Student: The target is a cupin domain-containing protein from Streptomyces: MLPGFSVTSAHDVQATTLNGGLITVKTIKEATPQDPSVIQEYFMAPGADAGEDPHHEVEILYILEGDFHDGEQVWPAGSVISGQPGSVHYPSSASGCRFLAVFPNGMGEAA

The starting antibody Fv, numbered sequentially along each chain, is: VH: EVQLVESGGGLVQPGGSLRLSCAASEFTIGDLSLSWVRQAPGKGLEWVSVIDSGGSTQYADSVKGRFTISRDNSKNTLYLQMNSLRAEDTGVYYCARELSGAFLYWGQGTLVTVSS VL: DIQMTQSPSSLSASVGDRVTITCQASQDISNYFNWYQQKPGKAPKLLIFDVDIQYTGVPSRFSASGSGTDFTFTISSLQPEDIATYYCHQFYSSPWTFGQGTRLEIK

Tutor: All structures and binding changes here are computed predictions, not measurements.

Student: Would heavy-chain R97W with light-chain T56S strengthen the predicted grip on the target?

Tutor: No, the predicted grip weakens. R97 hydrogen-bonds to the backbone of target S95 and G96, while T56 rests against target L22. Tryptophan lacks arginine's array of donors and serine loses a methyl group, but the variant's placement is too uncertain to blame either.

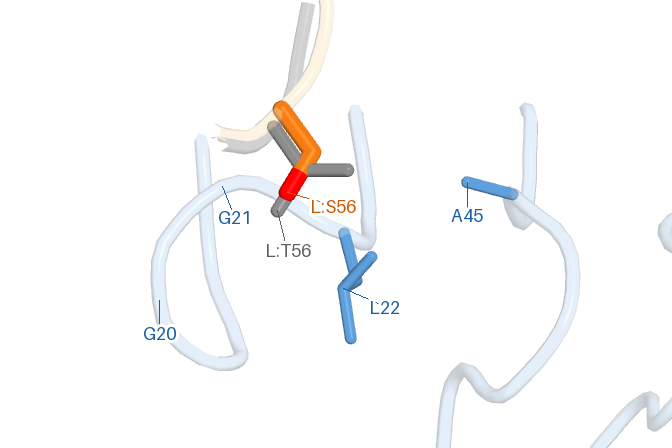
Light-chain T56S near target L22 and A45, with old side chains gray, new ones orange and target residues blue. Dashes in these pictures mark polar contacts in a single prediction; the text counts only contacts that most of the models share.

Student: Would heavy-chain F27T, L99Y and L104V make the binder better?

Tutor: Probably not; it looks far worse. F27 touches target S95, L99 nestles among target F43, E65, G96 and C97, and L104 meets target F43 and P46. No reliable arrangement emerges. Tyrosine may crowd its site, while the smaller replacements may leave gaps.

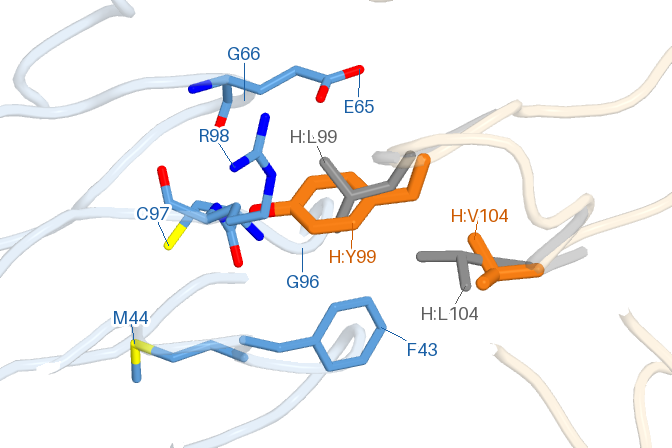
Heavy-chain L99Y and L104V, overlaid on the earlier pose, near target F43, E65 and C97.

Student: True or false: heavy-chain Y105L with light-chain T56M weakens modelled binding.

Tutor: True, it is predicted to weaken. Y105 lies against target P46, and T56 against target L22. Aromatic rings pair well with proline, which leucine may not reproduce, but the new contacts cannot be read with confidence.

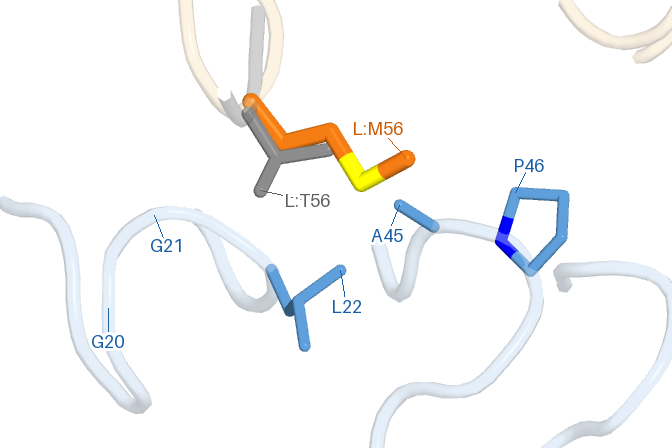
Light-chain T56M near target L22, A45 and P46.

Student: Is the variant with heavy-chain E26Q and R97K and light-chain D50G predicted to bind weaker than the running best, or stronger?

Tutor: Much weaker, the prediction says. E26 only grazes target A94, but R97 has its bonds to the target backbone and D50 forms a salt bridge with target K26. Lysine keeps the charge without arginine's bonding geometry, and glycine cannot form the bridge. Either might explain why the variant finds no clear placement.

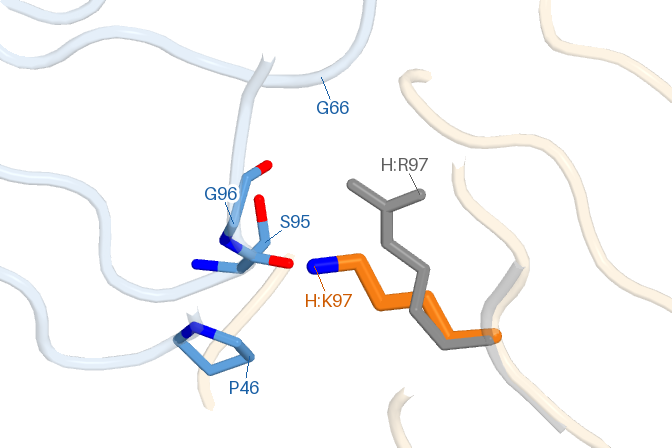
Heavy-chain R97K, overlaid on the earlier pose, near target S95 and G96.

Student: Is computed binding better after heavy-chain Y105V and light-chain Y55D, or not?

Tutor: Not. It's predicted to be far worse. Y105 covers target P46, and Y55 covers target F43 and A45. The new pose is unresolved, but removing both rings and bringing a charge to this nonpolar patch is plausibly costly.

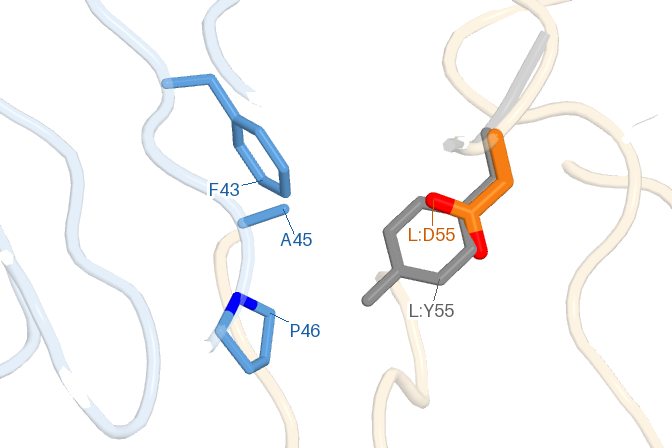
Light-chain Y55D near target F43, A45 and P46.

Student: Would light-chain F49K and I53V be expected to strengthen the grip?

Tutor: No, the modelled grip weakens sharply. Framework residue F49 leans on target F43, and I53 on target A15 and T24. Lysine swaps a ring for a charge and valine shortens the reach, so both may erode hydrophobic contact, though no dependable pose confirms it.

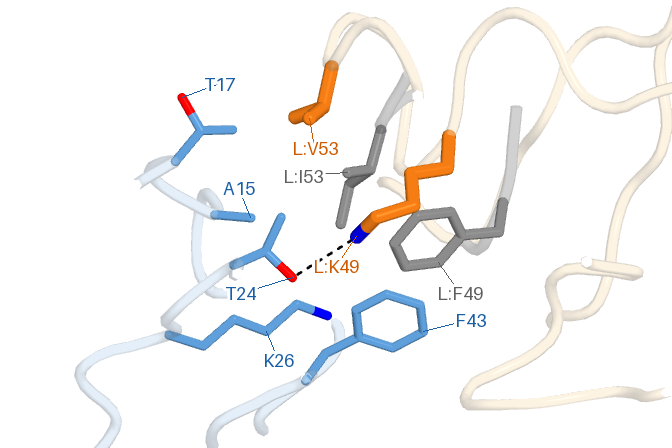
Light-chain F49K and I53V near target A15, T24 and F43.

Student: Would heavy-chain G30E with light-chain Q54L make the binder better?

Tutor: Probably, yes, and this becomes the running best. Neither position holds a steady target contact before or after, and heavy-chain Y105 loses its contact with target P46. The contacts don't explain the gain; an effect on loop shape is only a guess.

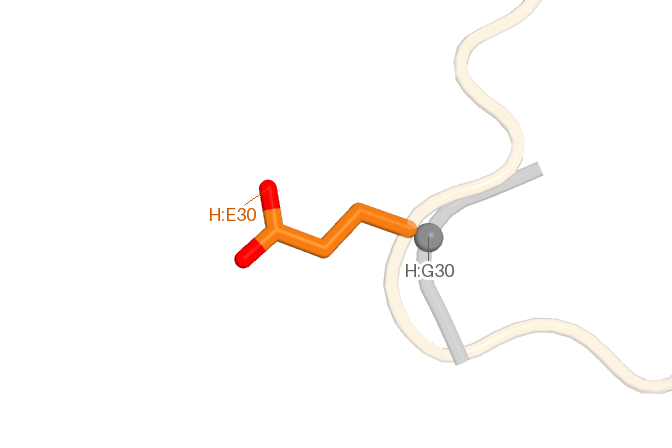
Heavy-chain G30E, with no target residue close enough to draw.

Student: True or false: heavy-chain S100Q with light-chain D50W weakens predicted binding.

Tutor: True, it is expected to become much weaker. S100 hydrogen-bonds to target E65 and R98, while D50 has no steady contact in the running best. Both replacements are larger and might not fit, but the variant cannot be placed reliably.

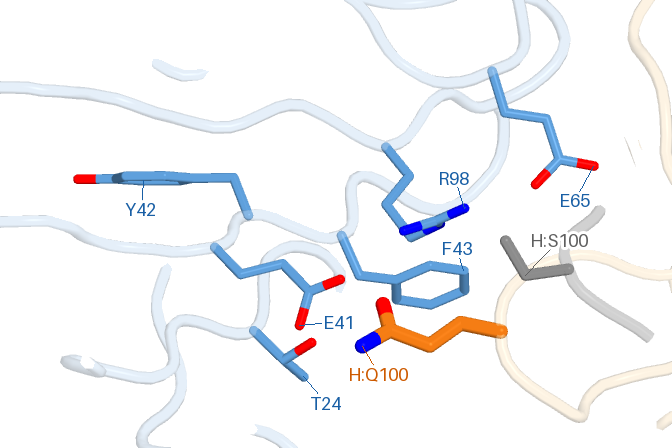
Heavy-chain S100Q near target F43, E65 and R98.

Student: Is the variant with heavy-chain F27R and R97G expected to bind weaker than the running best, or stronger?

Tutor: It is predicted to be far weaker, with no trustworthy pose. F27 touches target S95, and R97 bonds to the backbone of target S95 and G96. Glycine has no side chain to offer, so changing both may release that target loop.

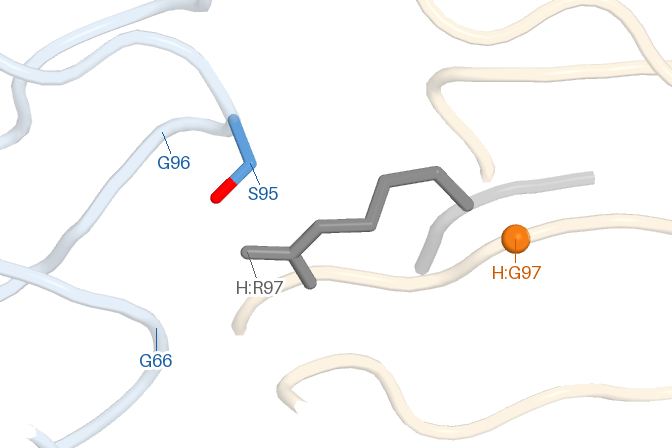
Heavy-chain R97G near target G66, S95 and G96.

Student: Is modelled binding better after heavy-chain R97H, E98N and L104F, or not?

Tutor: Not. The prediction is worse. H97 keeps the bond to target S95 but not G96. N98 removes a negative charge beside target E65, and F104 adds target A45 to its F43 and P46 contacts. Those two sound helpful, but the pose shifts: despite gains elsewhere, light-chain Y55 leaves target F43 and light-chain N31 stops resting against target H11. The losses may outweigh the gains.

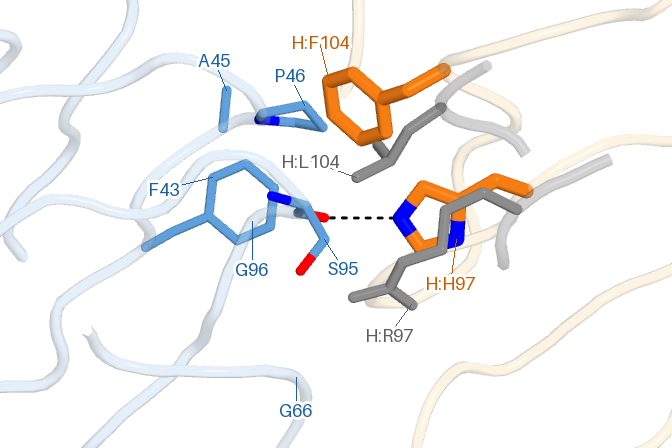
Heavy-chain R97H and L104F near target F43, P46, S95 and G96.

Student: Would heavy-chain S100V and L104I strengthen the predicted grip?

Tutor: No, the computed grip is much weaker, and the placement is unclear. Valine lacks the hydroxyl that S100 offers target E65 and R98. Isoleucine branches closer to the backbone than L104 and may fit less well against target F43 and P46.

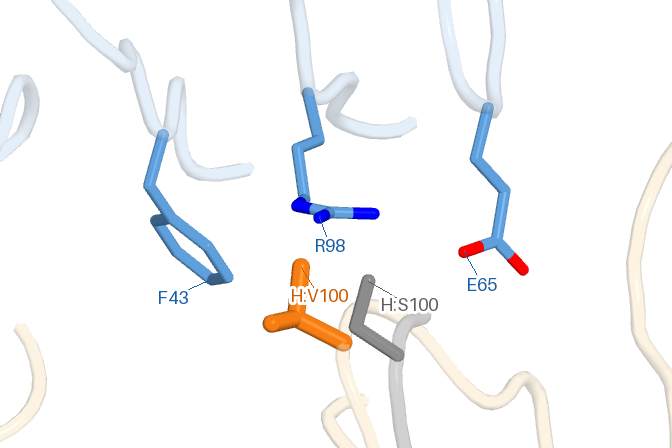
Heavy-chain S100V near target F43, E65 and R98.

Student: Would heavy-chain E98D and A102I make the binder better?

Tutor: Probably, yes, so both carry forward. E98 sits close to target E65, like charge against like, whereas the shorter D98 only brushes it, perhaps easing repulsion. I102 just reaches target R98, where alanine had no steady contact.

Elsewhere on the heavy chain, V2 gains target P46, F27 gains target A94 and S33 bonds to target E65, while S100 lets go of target R98 and L99 of target G96. Neither mutation can take sole credit.

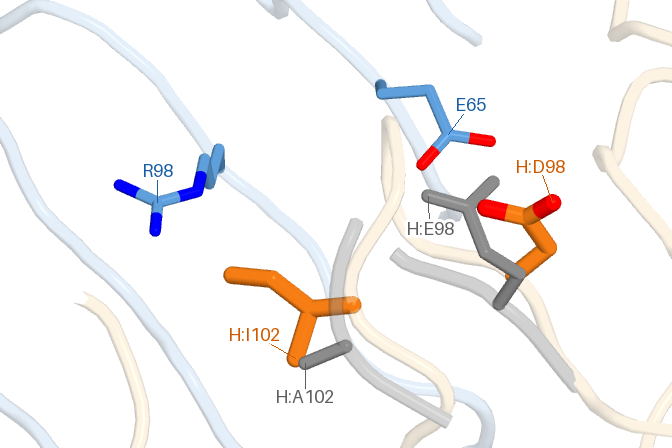
Heavy-chain E98D and A102I near target E65 and R98.

Student: True or false: light-chain N31G, V51A and F91Y weaken computed binding.

Tutor: False, predicted binding strengthens, and all three join the running best. N31 rests against target H11, whereas G31 hydrogen-bonds to it through the backbone. Y91 newly skims target H11 and R98, and position 51 stays out of steady contact. Light-chain Y32 also settles against H11, though heavy-chain S33 loses its bond to target E65. Glycine may allow a closer fit around the histidine, but it isn't tested alone.

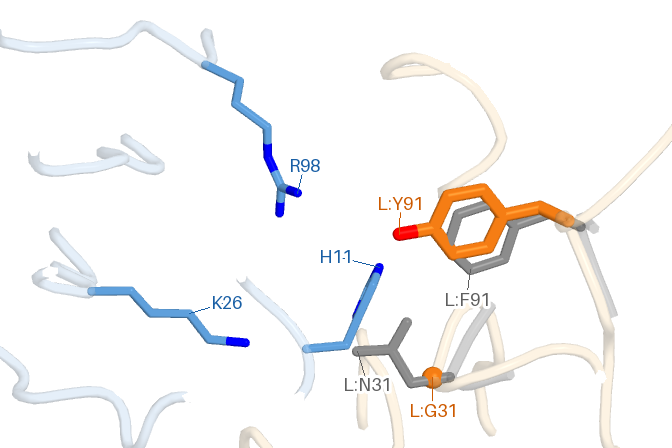
Light-chain N31G and F91Y near target H11, K26 and R98.

Student: Is the variant with heavy-chain F27S and L99K predicted to bind weaker than the running best, or stronger?

Tutor: Much weaker, as modelled. F27 lies across target A94 and S95, and L99 against target F43, E65 and C97. Lysine might seem a partner for E65, but no convincing pose appears. As with tyrosine earlier, the site may prefer leucine's compact nonpolar shape, though F27 changes both times too.

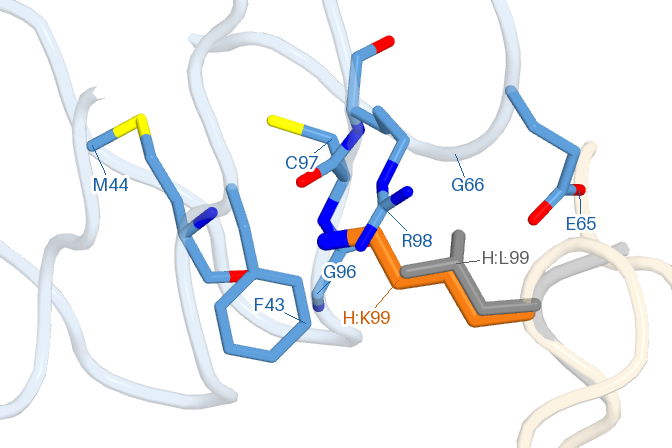
Heavy-chain L99K, overlaid on the earlier pose, near target F43, E65 and C97.

Student: Is predicted binding better after heavy-chain S53N and light-chain I53W, or not?

Tutor: Not. It's modelled as far worse. Heavy-chain N53 adds a faint touch on target L64 to those on E65 and A77. Light-chain W53 keeps target A15 and T24 and adds K26, and heavy-chain S33 regains its bond to target E65. The contacts don't account for the drop; touching more need not mean fitting better.

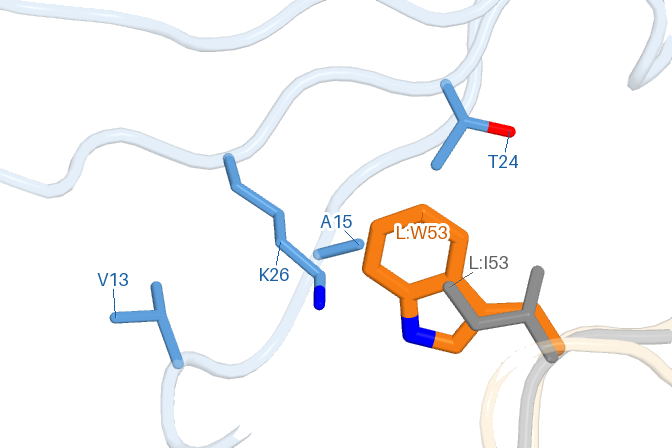
Light-chain I53W near target A15, T24 and K26.

Student: Would heavy-chain L34M with light-chain Y55F be expected to strengthen the grip?

Tutor: No, the predicted grip weakens. Position 34 has no steady target contact either way. F55 keeps target F43 but trades A45 for P46, and heavy-chain Y105 loses a hydrogen bond it has by now formed to the target S95 backbone. A ring alone may not replace tyrosine, though methionine could also act indirectly.

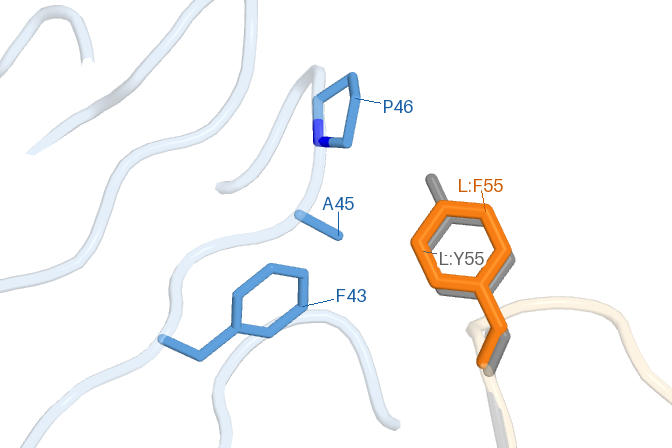
Light-chain Y55F near target F43, A45 and P46.

Student: Would light-chain S94H and W96F make the binder better?

Tutor: Probably not; it looks unchanged, and the running best stays. Neither position steadily contacts the target before or after, which may be why the swaps are tolerated.

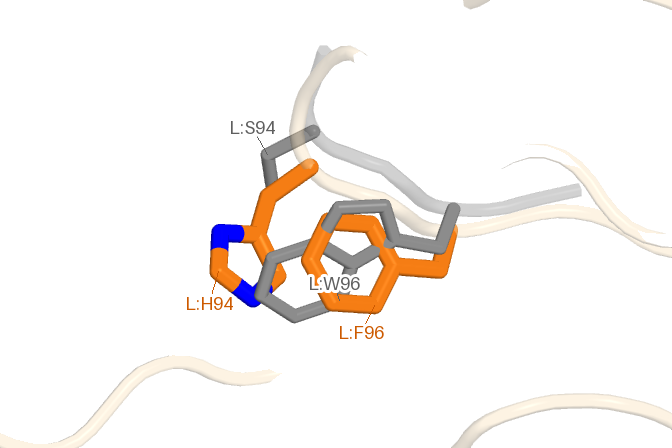
Light-chain S94H and W96F, with no target residue near enough to show.

Student: True or false: heavy-chain R97S with light-chain S30H and Y32H weakens modelled binding.

Tutor: True, it is predicted to be far weaker. R97 now forms a salt bridge with target E65 besides bonding to S95 and G96, and serine keeps none of this. H32 loses the tyrosine's contact with target H11, while H30 grazes H11 but no longer target S9. Despite some gains, heavy-chain L32, L104 and Y105 also lose contacts. Two separate anchors seem to give way together.

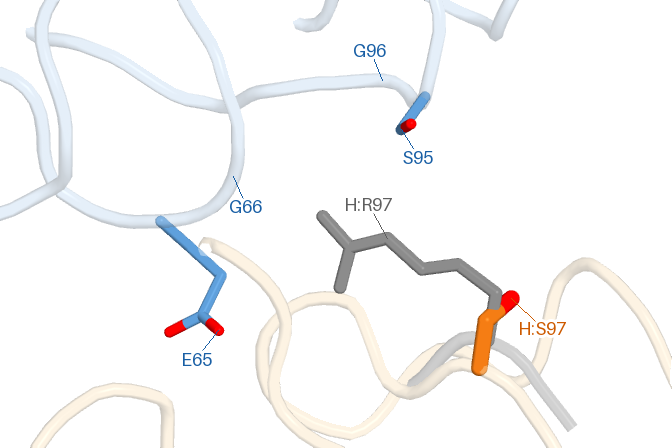
Heavy-chain R97S near target E65, G66, S95 and G96.

Student: Which design is best overall?

Tutor: The one from round 13, carrying heavy-chain G30E, E98D and A102I with light-chain N31G, V51A, Q54L and F91Y. It is predicted to bind far better than the start, with moderate confidence in the interface.

Its sequence is: VH: EVQLVESGGGLVQPGGSLRLSCAASEFTIEDLSLSWVRQAPGKGLEWVSVIDSGGSTQYADSVKGRFTISRDNSKNTLYLQMNSLRAEDTGVYYCARDLSGIFLYWGQGTLVTVSS VL: DIQMTQSPSSLSASVGDRVTITCQASQDISGYFNWYQQKPGKAPKLLIFDADILYTGVPSRFSASGSGTDFTFTISSLQPEDIATYYCHQYYSSPWTFGQGTRLEIK

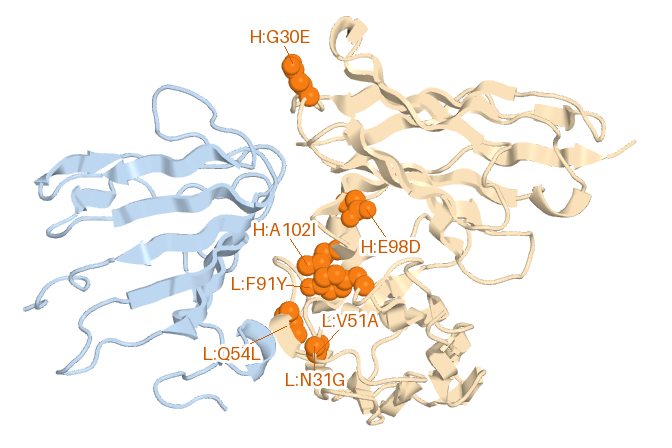
The final complex, with the target pale blue, the binder pale orange and changed side chains as orange spheres.

Student: What does this target want from a binder?

Tutor: The predictions favor nonpolar cover around target F43: leucines at heavy-chain 99 and 104, with light-chain F49 and Y55. Beside that, heavy-chain V2 and Y105 meet target P46, light-chain I53 meets target A15 and T24, and light-chain T56 meets target L22.

They favor arginine at heavy-chain 97, long enough to link target E65 with the S95 and G96 backbone, and a ring at heavy-chain 27 against the same loop. Near target E65, they favor small serine at heavy-chain 100 and the shorter acid at 98, paired with isoleucine at 102. Target H11 suits light-chain G31 and Y32, with light-chain D50 alongside forming a salt bridge to target R98.

Avoid replacing heavy-chain R97, putting charges against target F43, stripping out contacting rings, or adding bulk merely to gain contacts. Mutations always come in groups here, so each preference is an inference, but the predicted gains all leave the central side chains intact and adjust their surroundings.